User: The target is a putative restriction endonuclease domain-containing protein from Cyanophyceae.

Target sequence: MPDWTIEILSPGQSYTEVVKNILHCLSHGTQMGWLIDPAEQLVFVYCPNQSTAFYEEMEAKLPVPDFAEAFDLTVKELFAWLKE

Starting antibody Fv, numbered sequentially along each chain: VH: QVQLTESGPGLVAPSQSLSITCTVSGFSLTDYSVHWVRQPPGKGLEWLVVIFTSGFAIYNSALKSRLSISKDNSKSQVFLKMNSLQTDDTAMYYCARFRGKNYWGQGTTLTVSS VL: DIELTQSPATLSVTPGDSVSLSCRASQSVETVLHWYQQKSHESPRLLIKYADQAASGIPSRFSGSGSGTDFTLSINSVETEDFGMYFCQQRDQSPFTFGGGTKLEIK

Here is the predicted structure of the unmutated complex.
Amino acid sequence: MPDWTIEILSPGQSYTEVVKNILHCLSHGTQMGWLIDPAEQLVFVYCPNQSTAFYEEMEAKLPVPDFAEAFDLTVKELFAWLKE
Amino acid sequence: QVQLTESGPGLVAPSQSLSITCTVSGFSLTDYSVHWVRQPPGKGLEWLVVIFTSGFAIYNSALKSRLSISKDNSKSQVFLKMNSLQTDDTAMYYCARFRGKNYWGQGTTLTVSS
Amino acid sequence: DIELTQSPATLSVTPGDSVSLSCRASQSVETVLHWYQQKSHESPRLLIKYADQAASGIPSRFSGSGSGTDFTLSINSVETEDFGMYFCQQRDQSPFTFGGGTKLEIK
């Protein structure tokens, strides 16, 4: 199981379907899941035994797993990368 | 000019359900999410739920079992439904748009009393 | 959920005094912390966004500071129209929780 799973929502793709995949990973040892919604320019963050969080403010820093703690990325920077 | 306006029943008996409508103008529900926040009399603010442009929603976990949210993009309306009302659900209910500039409706008062 | 603790609960002052209101988060919210003013029978009004940036149209006597877990709203030379409730809100992650508020009242 990956420690960090990242899913990017495609146009027309079901939120429910993608969320089920992330939750499956979390139930099998994954530490964190990101669901990236480019149309909304926001990120949903899933962690075991935690309330689902979402990050939409451009200056908000995205949470990362402990092994990636030096990685410093805002919502704005993420979506700038995705447009490349 | 962006505007949000809440409307609801005002007074509801305990154990009943309520539906509150947020009517928006000056922006499209296909472009912006809408949040609901409530404030009991003389108390602080409690975030309830957001509905995204897609119709996907995230609820405050403490209230999730009793809340549902939906919208009609063509009517520019967002609908909040709450079941199993109790007297401590008495509050001012606001809808708001937070992304970009911050806009709040004037609020609508719900009183839950026999 | 991220809990925001505001202190003091009530602050009694005379117009012309300068005051500071505290908001402490249970975990880091970086700088994604906003301050609202709410006068009686009104909806909240955004004062400060991102800890230290005044919203459009806000008088210069309002300023904010802080990052991480400790935040301060300062009002230099309080005016009579400033009395009311002040709330902090974090929007770093959902649920977008609010502090319990500080009431600023005339002494």

Model: Every structure and binding outcome here is a computational prediction, not a measurement.

User: With H: and L: marking the binder's heavy and light chains, and target residues unprefixed, can L:Ser94Ile be regarded as beneficial?

Model: No, it is predicted to be detrimental. This CDR-L3 serine rests against Phe54 and hydrogen-bonds to its backbone. Isoleucine lacks the hydroxyl, which may matter, but the variant cannot be placed reliably. The starting design remains the incumbent.

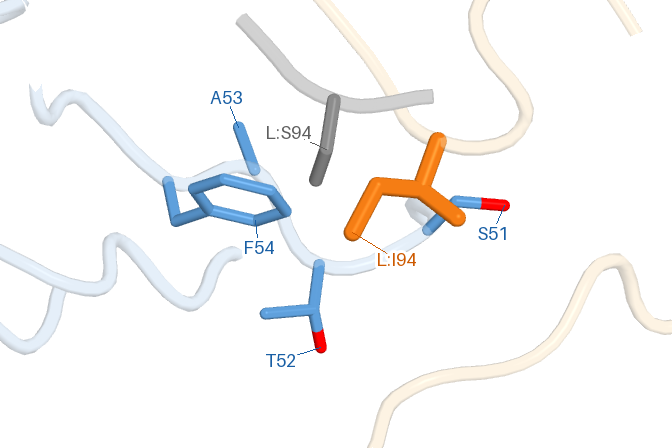
L:Ser94Ile near Ser51, Thr52, Ala53 and Phe54, with the old side chain gray, the new one orange and target residues blue. Here and below, any dashes link polar atoms that lie close in one sampled model; the text follows the consensus of the predictions, so the two can differ.

User: Would you expect H:Phe52Gly with L:Phe96Ile to loosen the binder's hold?

Model: Yes, the predicted hold loosens. H:Phe52 in CDR-H2 lies against Glu40, Leu42, Phe44 and Phe54, while L:Phe96 in CDR-L3 also meets Phe54. Removing both rings probably uncovers this largely hydrophobic patch, although no dependable arrangement emerges and their effects cannot be separated.

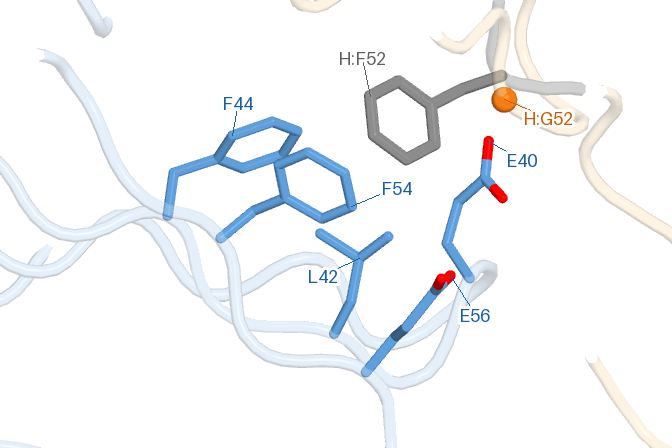
H:Phe52Gly overlaid on the incumbent's pose, near Glu40, Leu42, Phe44 and Phe54.

User: Is H:Ser54Asn harmful or helpful to the complex?

Model: Harmful, by prediction. This CDR-H2 serine hydrogen-bonds through its backbone to Glu40. A larger amide might disturb that close approach, but the variant's placement is too uncertain to tell.

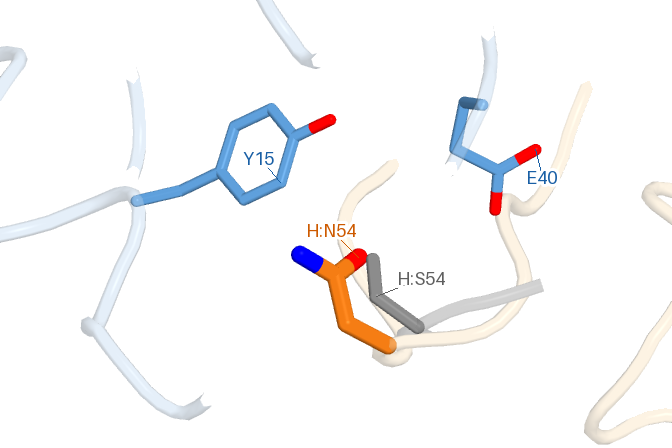
H:Ser54Asn beside Tyr15 and Glu40.

User: Is binding enhanced by the H:Ser54Ile variant?

Model: No, predicted binding is diminished. Again the geometry is uncertain, including the bond to Glu40. Since polar and hydrophobic replacements both lose, size or loop shape may matter more than polarity.

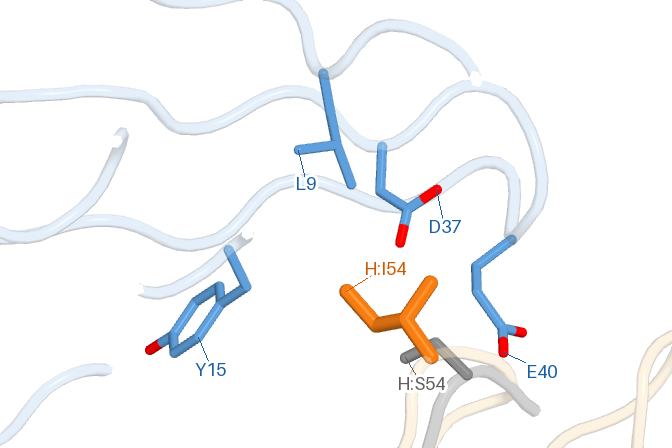
H:Ser54Ile with Leu9, Tyr15, Asp37 and Glu40.

User: Tell me whether L:Val32His binds better or worse than the incumbent.

Model: Far better, as modelled, and it becomes the incumbent. In CDR-L1, valine touches Glu57 and Ala60; histidine meets Tyr55, Ala60 and Lys61 and hydrogen-bonds to the Lys61 backbone. A polar ring plausibly suits a site offering both packing and an available backbone partner.

Elsewhere, H:Ser33 gains a hydrogen bond to Glu56, H:His35 reaches Phe54, and L:Lys49 forms a salt bridge with Glu59. H:Arg99 loses its bond to the Glu40 backbone, while L:Glu30 and L:Arg91 stop packing against Lys61 and Glu57, respectively.

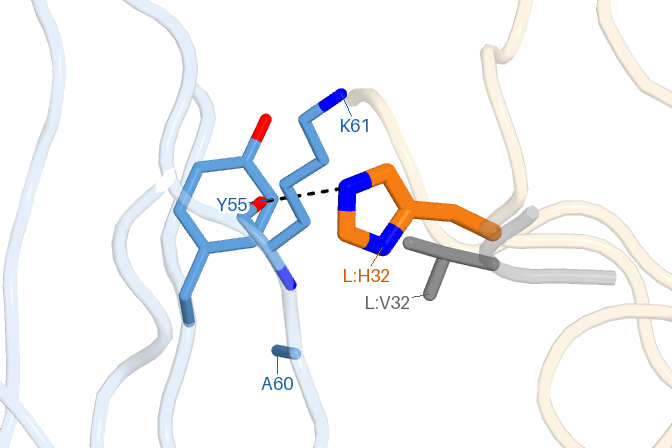
L:Val32His near Tyr55, Ala60 and Lys61, with the old binder overlaid on the new pose.

User: Can H:Ser54Pro with L:Glu30Leu be regarded as beneficial?

Model: No, the pair is predicted to be strongly detrimental. Leucine gives CDR-L1 a contact with Pro63 where glutamate has no steady partner. However, H:Ser54 grazes Tyr15 and Glu40, proline grazes only Glu40, and that glutamate loses its packing with H:Phe52 and its bond to the H:Thr53 backbone. Proline's rigid backbone may distort CDR-H2, though neither replacement is isolated.

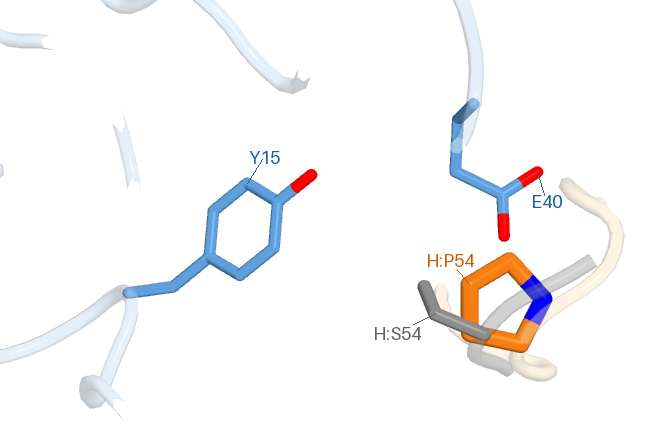
H:Ser54Pro beside Tyr15 and Glu40.

User: Would you expect L:Lys49Glu to loosen the hold?

Model: Yes, the computed hold loosens. The framework lysine's salt bridge with Glu59 gives way to a negative charge near Glu57 and Glu59. Repulsion and the lost bridge probably outweigh H:Arg99 regaining its bond to the Glu40 backbone.

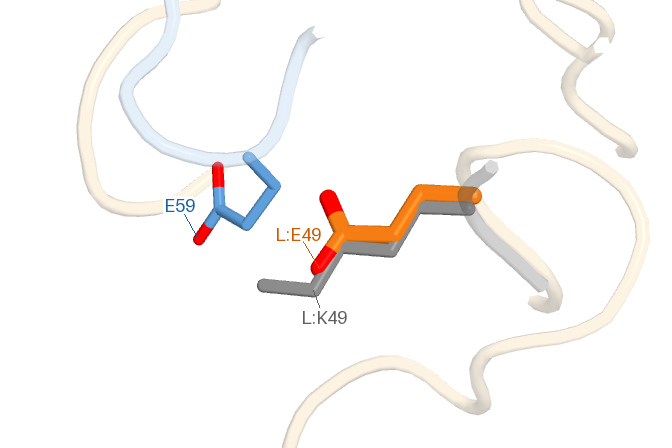
L:Lys49Glu beside Glu59.

User: Is H:Ser33Val with L:Phe96Gly harmful or helpful?

Model: Very harmful, in the prediction. Valine cannot reproduce the CDR-H1 serine's hydrogen bond to Glu56, and glycine has no ring to lay against Phe54. Either loss could contribute, but there is no trustworthy pose to examine.

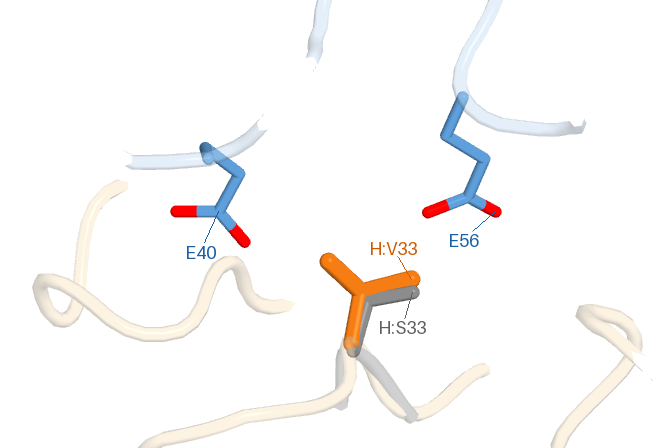
H:Ser33Val overlaid on the incumbent's pose, near Glu40 and Glu56.

User: Is binding enhanced by the L:Gln93Leu variant?

Model: Yes, predicted binding is enhanced, and the incumbent takes on this replacement. The CDR-L3 glutamine only brushes the stretch from Gln50 to Ala53, whereas leucine settles against Gln50 and Ala53. A nonpolar side chain plausibly fills this space better than an amide without a partner. H:Arg99 also gains packing against Glu57.

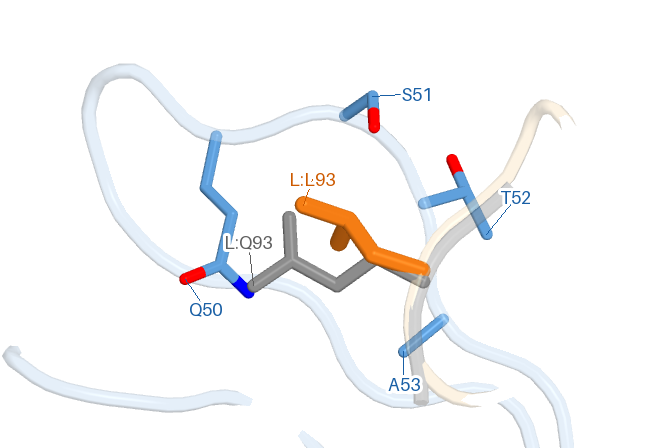
L:Gln93Leu with Gln50, Ser51, Thr52 and Ala53.

User: Tell me whether H:Phe52Leu with H:Phe98Gly binds better or worse.

Model: Far worse, as computed, with no reliable placement. Leucine stays hydrophobic but lacks the flat ring that covers Leu42, Phe44 and Phe54. H:Phe98 only skims Glu56 and Glu57, yet might support the shape of CDR-H3. Either replacement could be responsible.

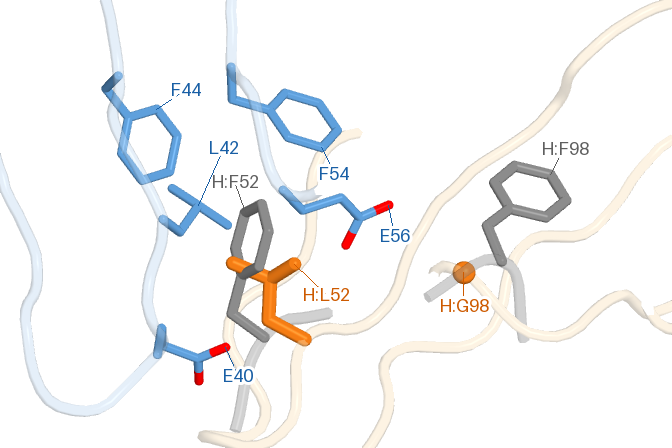
H:Phe52Leu and H:Phe98Gly with Glu40, Leu42, Phe44, Phe54 and Glu56.

User: Can H:Phe56Gln be regarded as beneficial?

Model: No, it is predicted to be about neutral, so the incumbent stays. In CDR-H2, glutamine keeps phenylalanine's contact with Tyr15 but loses Phe44, and H:Arg99 stops packing against Glu57. A regained bond from the H:Ser54 backbone to Glu40 may compensate.

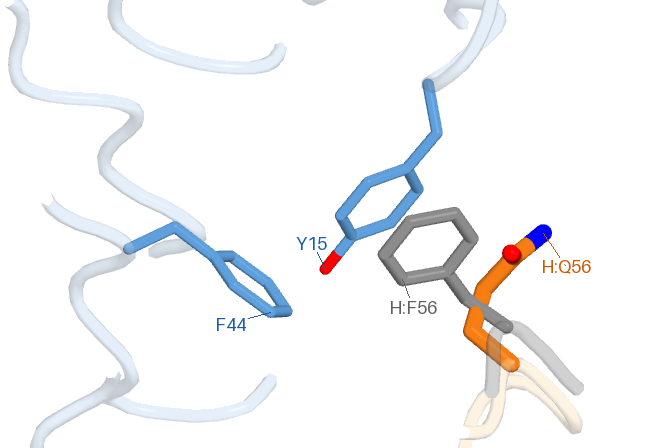
H:Phe56Gln beside Tyr15 and Phe44.

User: Would you expect L:His32Leu to loosen the hold?

Model: Yes, the modelled hold loosens greatly. Histidine's contacts with Tyr55, Ala60 and Lys61 disappear, and the binder sits differently, with leucine against Tyr15. Like valine, leucine has no side-chain group to bond the Lys61 backbone, suggesting that hydrophobic bulk alone is insufficient.

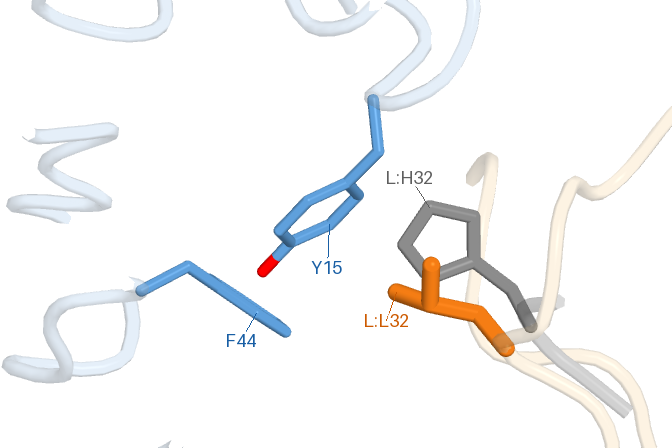
L:His32Leu with Tyr15 and Phe44, the old binder overlaid on the new pose.

User: Is H:Thr53Gly with L:Ser94Thr harmful or helpful?

Model: Helpful, by prediction, and both enter the incumbent. In CDR-H2, glycine keeps the backbone bond to Glu40 but gives up threonine's side-chain bond and packing there; H:Phe52 also leaves Glu40. L:Ser94 by now hydrogen-bonds with Ser51 and the Thr52 backbone, and threonine preserves those bonds while adding packing against Phe54. Unlike isoleucine, it adds bulk without sacrificing the hydroxyl. That may explain the gain, but neither replacement can be credited alone.

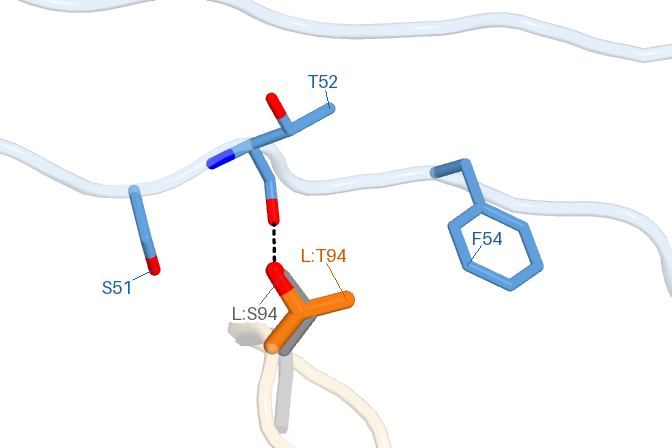
L:Ser94Thr with Ser51, Thr52 and Phe54.

User: Is binding enhanced by the H:Ile58Leu variant?

Model: No, predicted binding is essentially unaltered, and isoleucine stays. Both isomers contact Phe44, Thr52 and Phe54 from CDR-H2, so this site seems to tolerate either branching pattern.

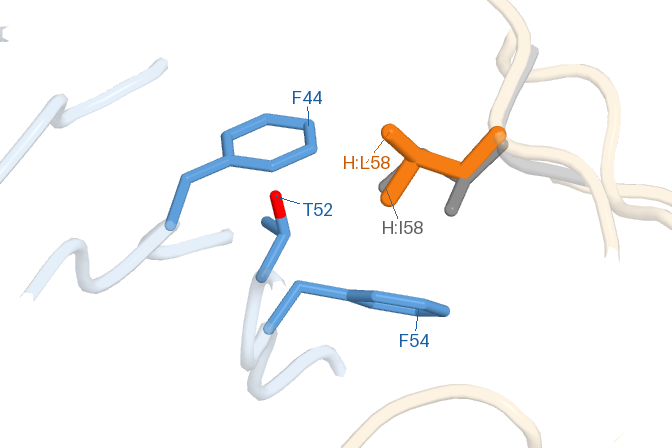
H:Ile58Leu with Phe44, Thr52 and Phe54.

User: Tell me whether H:Gly53His with H:Ile58Met binds better or worse.

Model: Far worse, as predicted. Histidine retains the backbone bond to Glu40, adds packing there and hydrogen-bonds to Asp37, while methionine keeps isoleucine's partners. These contacts do not explain the decline.

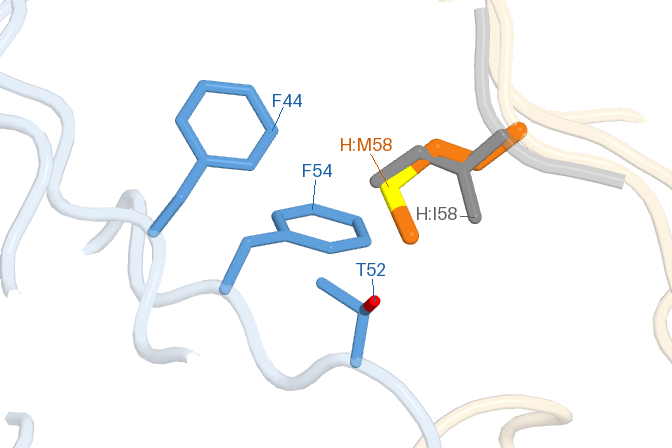
H:Ile58Met with Phe44, Thr52 and Phe54.

User: Can L:Tyr50Lys be regarded as beneficial?

Model: No, it is predicted to be severely detrimental. This CDR-L2 tyrosine hydrogen-bonds to Glu57 and lies across Glu57, Glu59 and Ala60; lysine scarcely reaches Glu59 and Ala60. L:His32 also loses packing against Ala60 and Lys61, and L:Asp92 loses a hydrogen bond to Tyr55. Complementary charge apparently cannot replace the ring's fit.

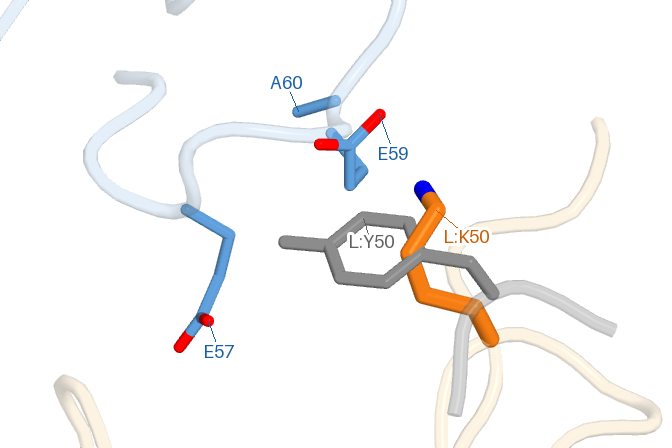
L:Tyr50Lys with Glu57, Glu59 and Ala60.

User: Which design is best overall?

Model: The incumbent carrying H:Thr53Gly, L:Val32His, L:Gln93Leu and L:Ser94Thr. It is predicted to bind far better than the start, with a confidently modelled interface.

Its sequence: VH: QVQLTESGPGLVAPSQSLSITCTVSGFSLTDYSVHWVRQPPGKGLEWLVVIFGSGFAIYNSALKSRLSISKDNSKSQVFLKMNSLQTDDTAMYYCARFRGKNYWGQGTTLTVSS VL: DIELTQSPATLSVTPGDSVSLSCRASQSVETHLHWYQQKSHESPRLLIKYADQAASGIPSRFSGSGSGTDFTLSINSVETEDFGMYFCQQRDLTPFTFGGGTKLEIK

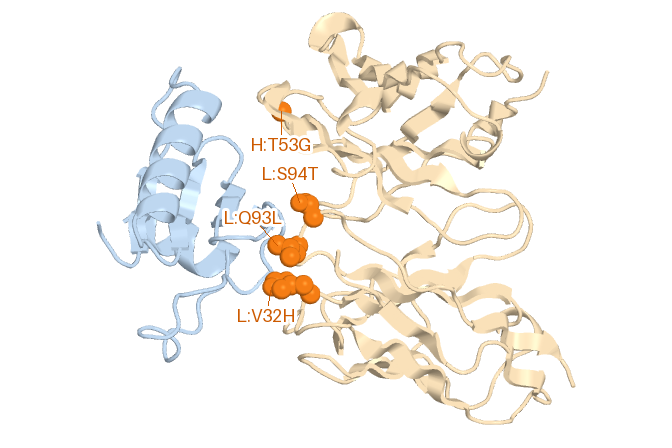
The whole final complex, with the target pale blue, the binder pale orange and side chains differing from the start as orange spheres.

User: What does this target want from a binder?

Model: The predictions favor hydrophobic cover over Leu42, Phe44 and Phe54, supplied by aromatic H:Phe52 and L:Phe96 and by isoleucine or leucine at H:58. Near Glu40, they favor small residues, H:Gly53 and H:Ser54, that bond through their backbones.

Around the acidic loop, they favor hydrogen bonds from H:Ser33 and H:His35 to Glu56, positive L:Arg91 and L:Lys49 opposite Glu57 and Glu59, and the ring of L:Tyr50. The clearest gain comes from L:His32, whose polar ring reaches the Lys61 backbone. CDR-L3 does best with nonpolar L:Leu93 and hydroxyl-bearing L:Thr94.

H:56 tolerates glutamine, but the predictions argue against enlarging H:54, putting negative charge at L:49, lysine at L:50 or aliphatic residues at L:32, and stripping the rings around Phe54, though that last evidence comes only from paired replacements.